# Mutating a nanobody against a Planctomycetota ferritin/DPS domain protein

Target sequence: MEDVCELLNDLLVIENRSLPMYLASARPWSGPEGAAAQAELSKIAVDQRRIVDILGGLIVSRGGMVDMGEFPMEFTDLHDLSVSFVLPQIIRRQRSDIVNIQRIAEQLSSDVACRSIAEEALGSAKGHLELLEELASARTVA

Starting nanobody sequence: QVQLQESGGGLVQPGGSLRLSCAASGTTKLSPEMGWYRQAPGKERELVASILRSGIADYAESVEGRFTISRDNVKNTLYLQMNSLKPEDTAMYYCRDRGRGSWGQGTQVTVSS

Backbone model:
């Protein structure tokens, strides 16, 4: 049996230490091109922070300890790179996160409240992927 | 501070199997996300498989169904079971602690007849 709190903490770390969360805080780009990407990442981060708060409450209510995680060190390498180079990396990471969120949700089938938030996180992550892909497509047309 | 050491590579015939291990020291816990990467000559390093603390795993399409990643959170050890090996799997294989950004030194896997 998978520990529900271990699954919830994995989901929490995915949301709290995502590439959009990192870039929304670090704000590595300036200028009009970077501003559009920065704005979209900030919106994604707001959504993710809300889910993190809900997960924290669920973990505590199930007797677990919240593990907020740490950002991967490799994210610090992105500060000197252009929006056009970083955006595909954001999209690749988002696709991987979606796979992991989906599998976490599947393993929470016996806990309705926890499954419900994991499904919400999954839907949110898929919507975020669409926004990122639209942003990337707009850059290649221009 | 974290040190990763891969082992278990070698020369194997197509269709054969190998089991890679990655031992960690300098930490009391592996990061929530760990991974195996590989780099063939003249190619970029690519993610082969990743695994979360809970055991949730994801695989590159090219290895899905043939490779199995696992972890022992007590021993701080990461594993990669590689079955049905193909010449295309020939590469240097690296363990990575994705939270800390640490890499191992790598272990060579060579698949040839």
């Amino acid at each position: 049996m998978e520990d529900v709190c271990e699954l919830l903490n994995d989901l929490l770390v995915i949301e709290n230490r995502s590439l959009p969360m990192y870039l929304a805080s670090a704000r590595p780009w300036s200028g009009p091109e970077g501003a559009a990407a920065q704005a979209e990442l900030s919106k994604i981060a707001v959504d993710q922070r809300r889910i993190v708060d809900i997960l924290g409450g669920l973990i505590v209510s199930r007797g677990g300890m919240v593990d907020m995680g740490e950002f991967p060190m490799e994210f610090t390498d992105l500060h000197d790179l252009s929006v056009s180079f970083v955006l595909p990396q954001i999209i690749r990471r988002q696709r991987s996160d979606i796979v992991n969120i989906q599998r976490i949700a599947e393993q929470l089938s016996s806990d309705v409240a926890c499954r419900s938030i994991a499904e919400e996180a999954l839907g949110s992550a898929k919507g975020h992927l669409e926004l990122l892909e639209e942003l990337a497509s707009a850059r290649t047309v221009a | 501070q974290v040190q990763l050491q891969e082992s278990g590579g070698g020369l194997v015939q197509p269709g054969g199997s190998l089991r890679l291990s990655c031992a960690a020291s300098g930490t009391t816990k592996l990061s929530p996300e760990m991974g195996w990467y590989r780099q063939a000559p003249g190619k970029e390093r690519e993610l082969v498989a990743s695994i979360l603390r809970s055991g949730i795993a994801d695989y590159a399409e090219s290895v899905e169904g043939r490779f199995t990643i696992s972890r022992d959170n007590v021993k701080n050890t990461l594993y990669l079971q590689m079955n049905s090996l193909k010449p295309e799997d020939t590469a240097m294989y690296y363990c990575r602690d994705r939270g800390r950004g640490s890499w191992g030194q790598g272990t060579q896997v060579t698949v040839s007849s």

The target is a ferritin/DPS domain-containing protein from Planctomycetota. The site spans an acidic helical stretch from D3 to I14, a segment from D67 to E74 that is mostly loop, and a helical face from R92 to Q107. The nanobody initially meets the two helical surfaces mainly through CDR2, and the middle segment mainly through CDR3. Residues are numbered sequentially along each chain, without an antibody numbering scheme, and all mutations are in the binder.

All structures and binding effects here are computed, and none has been measured.

## 1. I to L at position 56

In CDR2, I56 lies against target L7, R103 and Q107. With leucine, the predicted effect is negative, and the starting design is kept.

The variant cannot be placed reliably on the target. Leucine has the same size as isoleucine but branches farther from the backbone, so shape may matter here as well as hydrophobicity.

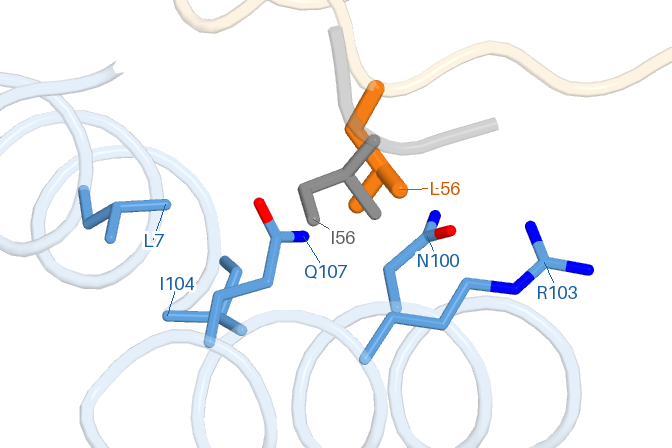
I to L at position 56 near target L7, R103 and Q107, with the old side chain gray, the new one orange and target residues blue. Each close-up shows one of several predicted models, with close polar atoms joined by dashes; the discussion ignores those that don't recur across predictions.

## 2. R to K at position 100 and G to A at position 101

Both original CDR3 residues only graze target M73. Computed binding goes up sharply, and this variant becomes the best design so far.

K100 forms a salt bridge with target E70, while A101 remains peripheral. Binder Y37 gains a hydrogen bond to target E74 and binder L52 reaches target I14, although binder E33 loses its salt bridge to target R93. The new charge pair is a plausible contributor, but neither mutation is tested alone.

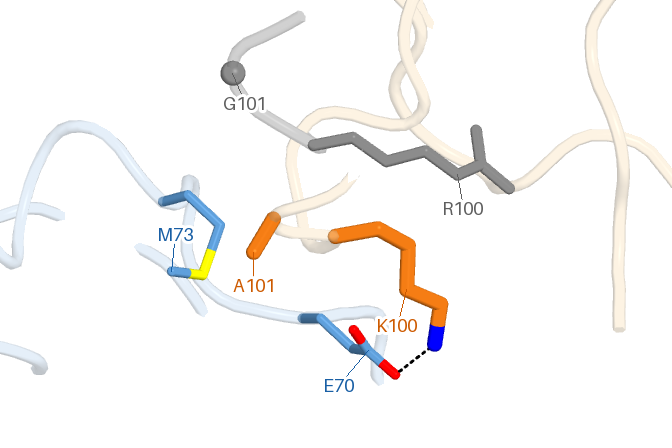
R to K at position 100 and G to A at position 101, with target E70 and M73.

## 3. D to Y at position 58 and R to P at position 98

D58, in CDR2, hydrogen-bonds to target S96 and N100. R98, in CDR3, rests on target P72, makes a backbone hydrogen bond with M73 and forms a salt bridge with E74, despite lying near the positive R93. The modelled interface deteriorates severely, and both mutations are dropped.

The pose shifts. Y58 settles against target R93, S96 and D97, but P98 only brushes E70, and binder R96 also loses its salt bridge to E74. The weakened CDR3 attachment probably outweighs the tyrosine's contacts.

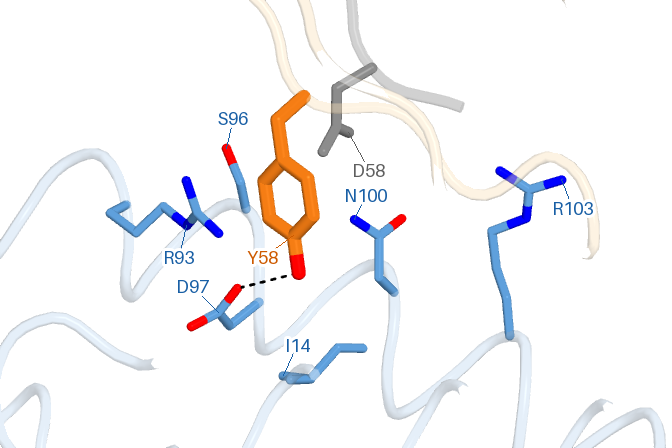
D to Y at position 58, with target R93, S96, D97 and N100.

## 4. D to P at position 58 and K to R at position 100

D58 supplies hydrogen bonds to target S96 and N100, and K100 pairs with target E70. Predicted binding is reduced relative to variant 2, which stays in place.

P58 touches target V99, but its side chain cannot hydrogen-bond. The restored R100 again just skims M73, leaving the E70 salt bridge unmade. Either loss could explain the decline.

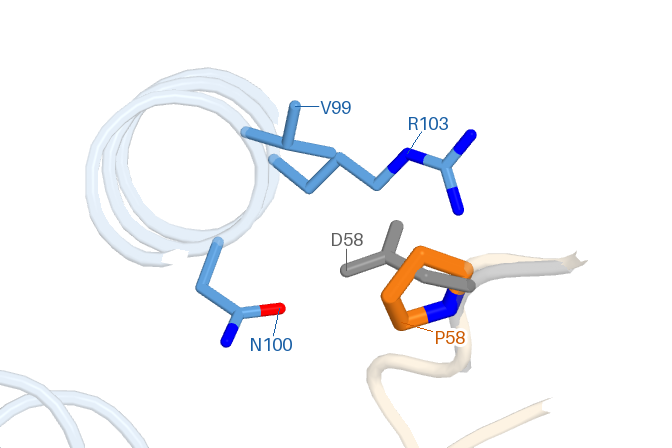
D to P at position 58 near target V99, N100 and R103, with the old binder laid onto the new pose.

## 5. R to P at position 98 and G to F at position 99

R98 engages target P72, M73 and E74, whereas its neighbor G99 has only marginal contact with E70, F71 and M73. Predicted binding is essentially unchanged, so neither mutation is adopted.

F99 lies against target V13, E70 and P72 and takes over the backbone hydrogen bond with M73. P98 touches E74 but has no charge to pair with it. The added aromatic surface may roughly compensate for the missing salt bridge.

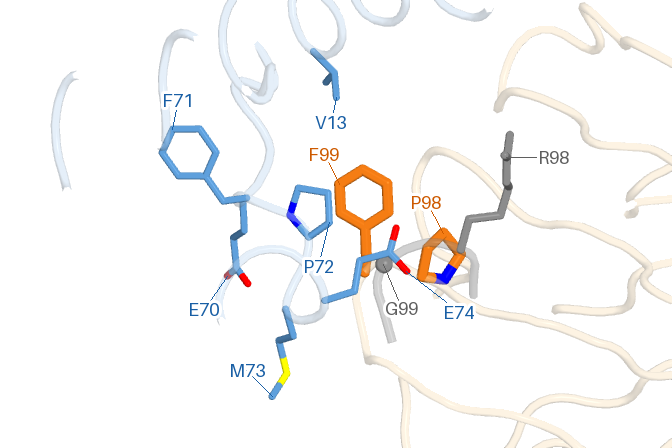
R to P at position 98 and G to F at position 99 near target V13 and E70 to E74, with the old binder laid onto the new pose.

## 6. D to Y at position 58 and R to Y at position 98

This variant replaces both the aspartate that bonds to target S96 and N100 and the arginine that engages P72, M73 and E74. Computed binding goes down, leaving variant 2 as the best design so far.

Y58 contacts target S96 and V99 without a hydrogen bond. Y98 preserves the P72 contact and the backbone bond to M73, but not the salt bridge. Binder Y37 also releases E74, so poorer pairing of this glutamate is a likely cost.

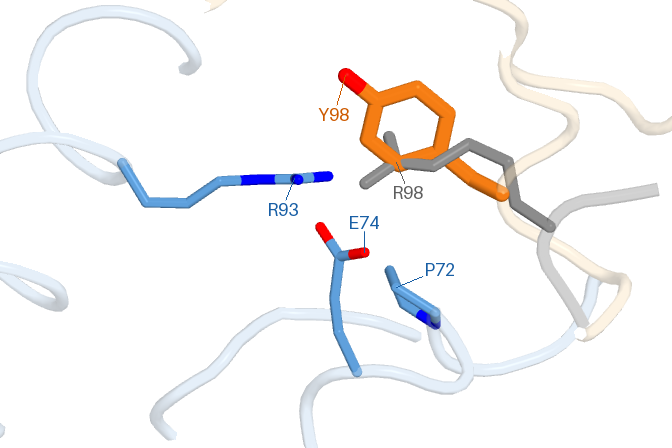
R to Y at position 98, with target P72, E74 and R93.

## 7. L to M at position 52 and G to I at position 99

L52, in CDR2, sits against target D10 and I14, and G99 lies at the edge of contact with E70, F71 and M73. The predicted effect is negative, and the pair is discarded.

M52 keeps the leucine's partners and adds target N100, while I99 meets P72 and makes a backbone bond with M73. Elsewhere, new salt bridges appear, but hydrogen bonds from binder Y37 to target E74 and from the binder R53 backbone to target D10 disappear. These mixed changes do not clearly explain the result.

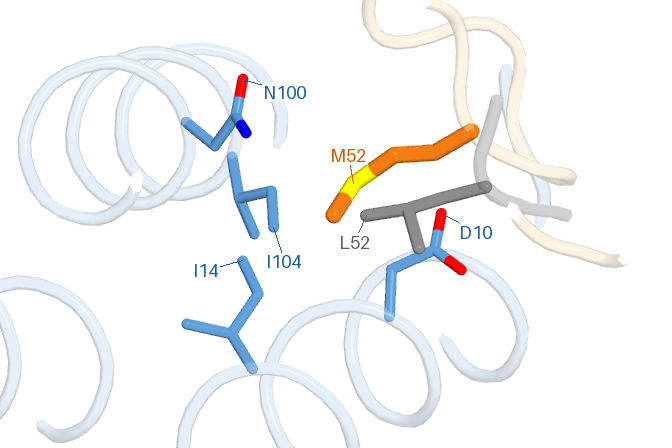
L to M at position 52, with target D10, I14, N100 and I104.

## 8. E to D at position 33 and S to R at position 54

E33, in CDR1, makes slight contact with target P72. S54, in CDR2, hydrogen-bonds to target D10 through both its backbone and its side chain. Predicted binding is greatly reduced, and neither change is kept.

No dependable bound arrangement emerges. Aspartate shortens the reach of one acidic group and arginine puts a long chain in place of a small hydroxyl, but their effects cannot be separated.

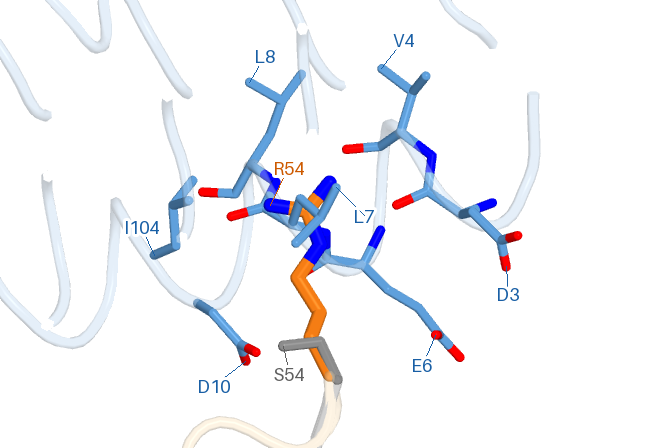
S to R at position 54 near target D3, E6, L7 and D10, with the variant laid onto the earlier design's pose.

## 9. I to A at position 56 and R to W at position 96

In the best design so far, I56 rests against target N100, R103 and I104, and R96 in CDR3 forms a salt bridge with target E74. Computed binding falls steeply, so variant 2 remains the parent.

The binder's position becomes uncertain. Alanine offers little hydrophobic surface and tryptophan is bulky and uncharged, which may weaken both loops' contacts at once.

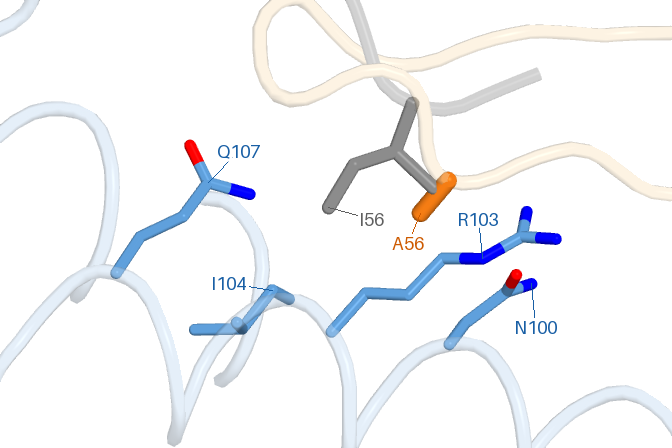
I to A at position 56, with target N100, R103, I104 and Q107.

## 10. S to R at position 54 and R to K at position 96

S54 hydrogen-bonds to target D10, and R96 pairs with target E74. The predicted effect is strongly negative, and the variant is set aside.

Again the model finds no convincing placement. Lysine keeps the charge at position 96 but lacks arginine's reach and broad hydrogen-bonding group. That could matter, although the accompanying mutation prevents firm attribution.

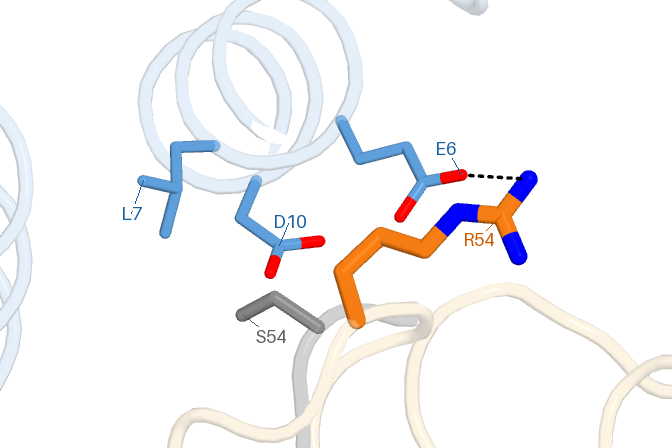
S to R at position 54, with target E6, L7 and D10.

## 11. L to F at position 52 and I to F at position 56

L52 contacts target D10 and I14, while I56 contacts N100, R103 and I104. The modelled interface deteriorates markedly, and both original residues stay.

The complex is too uncertain to assign contacts. Two rings introduced close together may crowd CDR2, which need not mean that each is unsuitable.

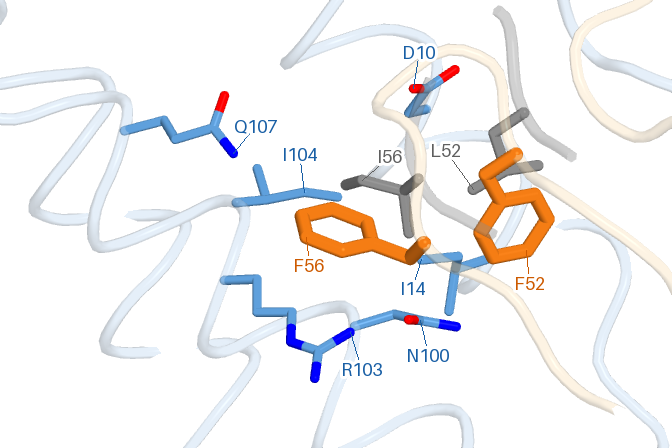
L to F at position 52 and I to F at position 56, with target D10, I14, N100, R103 and I104.

## 12. R to P at position 98

Here the only residue replaced is R98, the partner of target P72, M73 and E74. Computed binding goes down, and arginine is retained.

P98 keeps the P72 contact and the backbone bond with M73, and the repulsion from target R93 is gone. Losing the E74 salt bridge apparently costs more than this relief provides. The comparison also suggests that F99 compensates for the proline in variant 5.

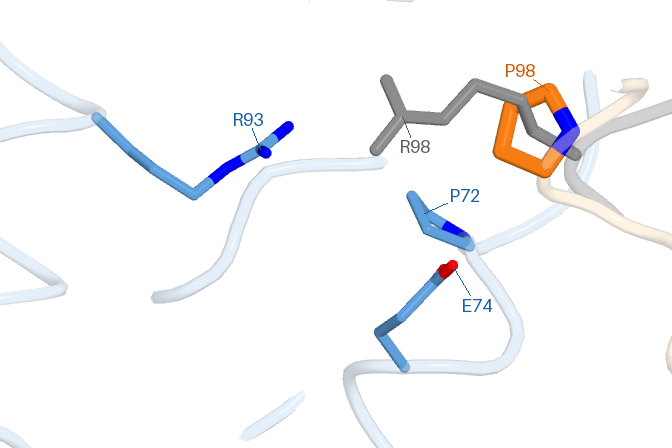
R to P at position 98, with target P72, E74 and R93.

## 13. D to Y at position 58

D58, which hydrogen-bonds to target S96 and N100, is now mutated alone. Predicted binding is improved over variant 2, making this the best design so far.

Y58 lies along target R93, S96, D97 and N100 and hydrogen-bonds to D97. Binder E33 regains its salt bridge to R93, the binder Y59 backbone bonds to R92, and the binder A57 backbone switches from R103 to N100. Tyrosine probably suits this polar helix by combining a broad ring with a hydroxyl. The declines in variants 3 and 6 therefore seem to depend on the accompanying loss of R98.

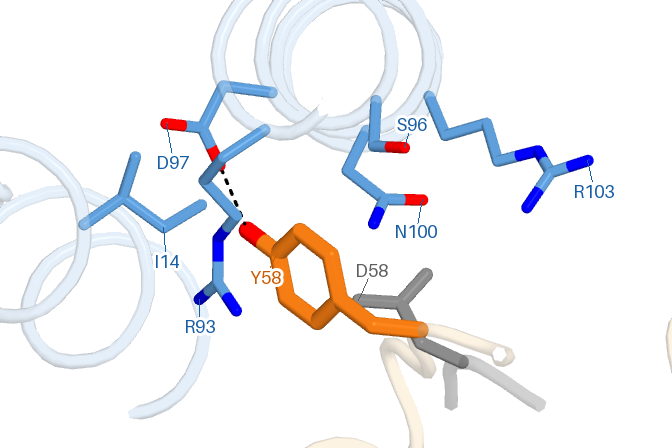
D to Y at position 58, with target R93, S96, D97 and N100.

## 14. R to H at position 96

R96 still forms its salt bridge with target E74 in the design carrying Y58. With histidine, predicted binding is much reduced, and variant 13 stands.

H96 touches target M73 but does not pair with E74, probably because it is shorter and mostly neutral. This single mutation points to R96 as an anchor, consistent with the losses in variants 9 and 10.

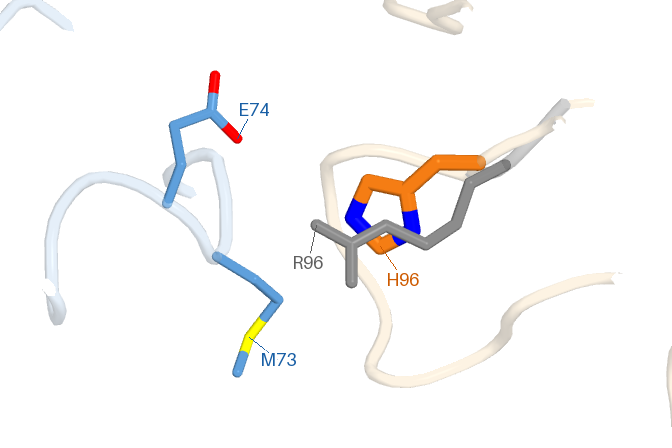
R to H at position 96, with target M73 and E74.

## 15. S to R at position 54 and I to F at position 56

In variant 13, S54 touches target E6 and hydrogen-bonds to D10, while I56 meets N100 and I104. The modelled interface improves, and both mutations are carried forward.

R54 forms salt bridges with target D3 and E6, runs alongside L7 and keeps the backbone bond to D10. F56 spans both helical surfaces, contacting L7, D10, N100, R103 and I104. In the framework, binder E61 and E64 now engage target R92.

Charge complementarity and fuller packing plausibly contribute, but neither mutation is isolated. Both appear in earlier variants that lose predicted binding, so their value may depend on each other, on Y58, or on leaving E33, L52 and R96 intact.

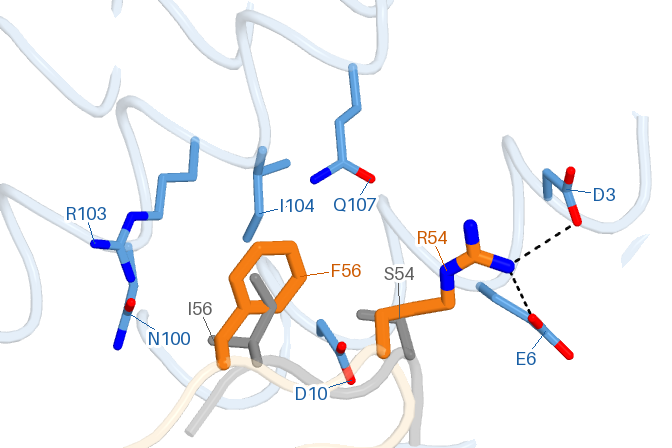
S to R at position 54 and I to F at position 56, with target D3, E6, D10, N100, R103 and I104.

## The final design

Variant 15 is the best overall, with a confidently modelled interface and far better predicted binding than the start. It carries R54, F56, Y58, K100 and A101.

Final sequence: QVQLQESGGGLVQPGGSLRLSCAASGTTKLSPEMGWYRQAPGKERELVASILRRGFAYYAESVEGRFTISRDNVKNTLYLQMNSLKPEDTAMYYCRDRGKASWGQGTQVTVSS

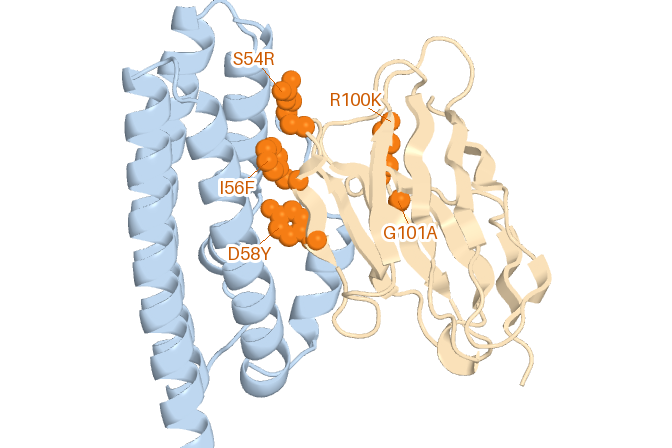
The whole final complex, with the target pale blue, the binder pale orange and side chains that differ from the start as orange spheres.

## What the target wants from a binder

The predictions favor arginines at binder positions 96 and 98, both paired with target E74, supported by binder Y37 and a backbone bond to target M73. K100 with A101 is also favored, although the lysine's salt bridge to target E70 is not among the final design's main contacts.

On the helices, the modelled preference is for tyrosine at position 58, beside target R93, S96 and D97. Arginine at 54, facing acidic D3 and E6, is favored together with phenylalanine at 56, between L7 and I104. Leucine remains at 52 against target I14, and binder R53 and E33 supply opposite charges for target D67 and R93.

The predictions argue against replacing R96, removing the charge at 98 without compensation, using leucine at 56, or placing phenylalanines at both 52 and 56. A mutation that lowers computed binding as part of a pair can still be worth testing alone or with a different partner.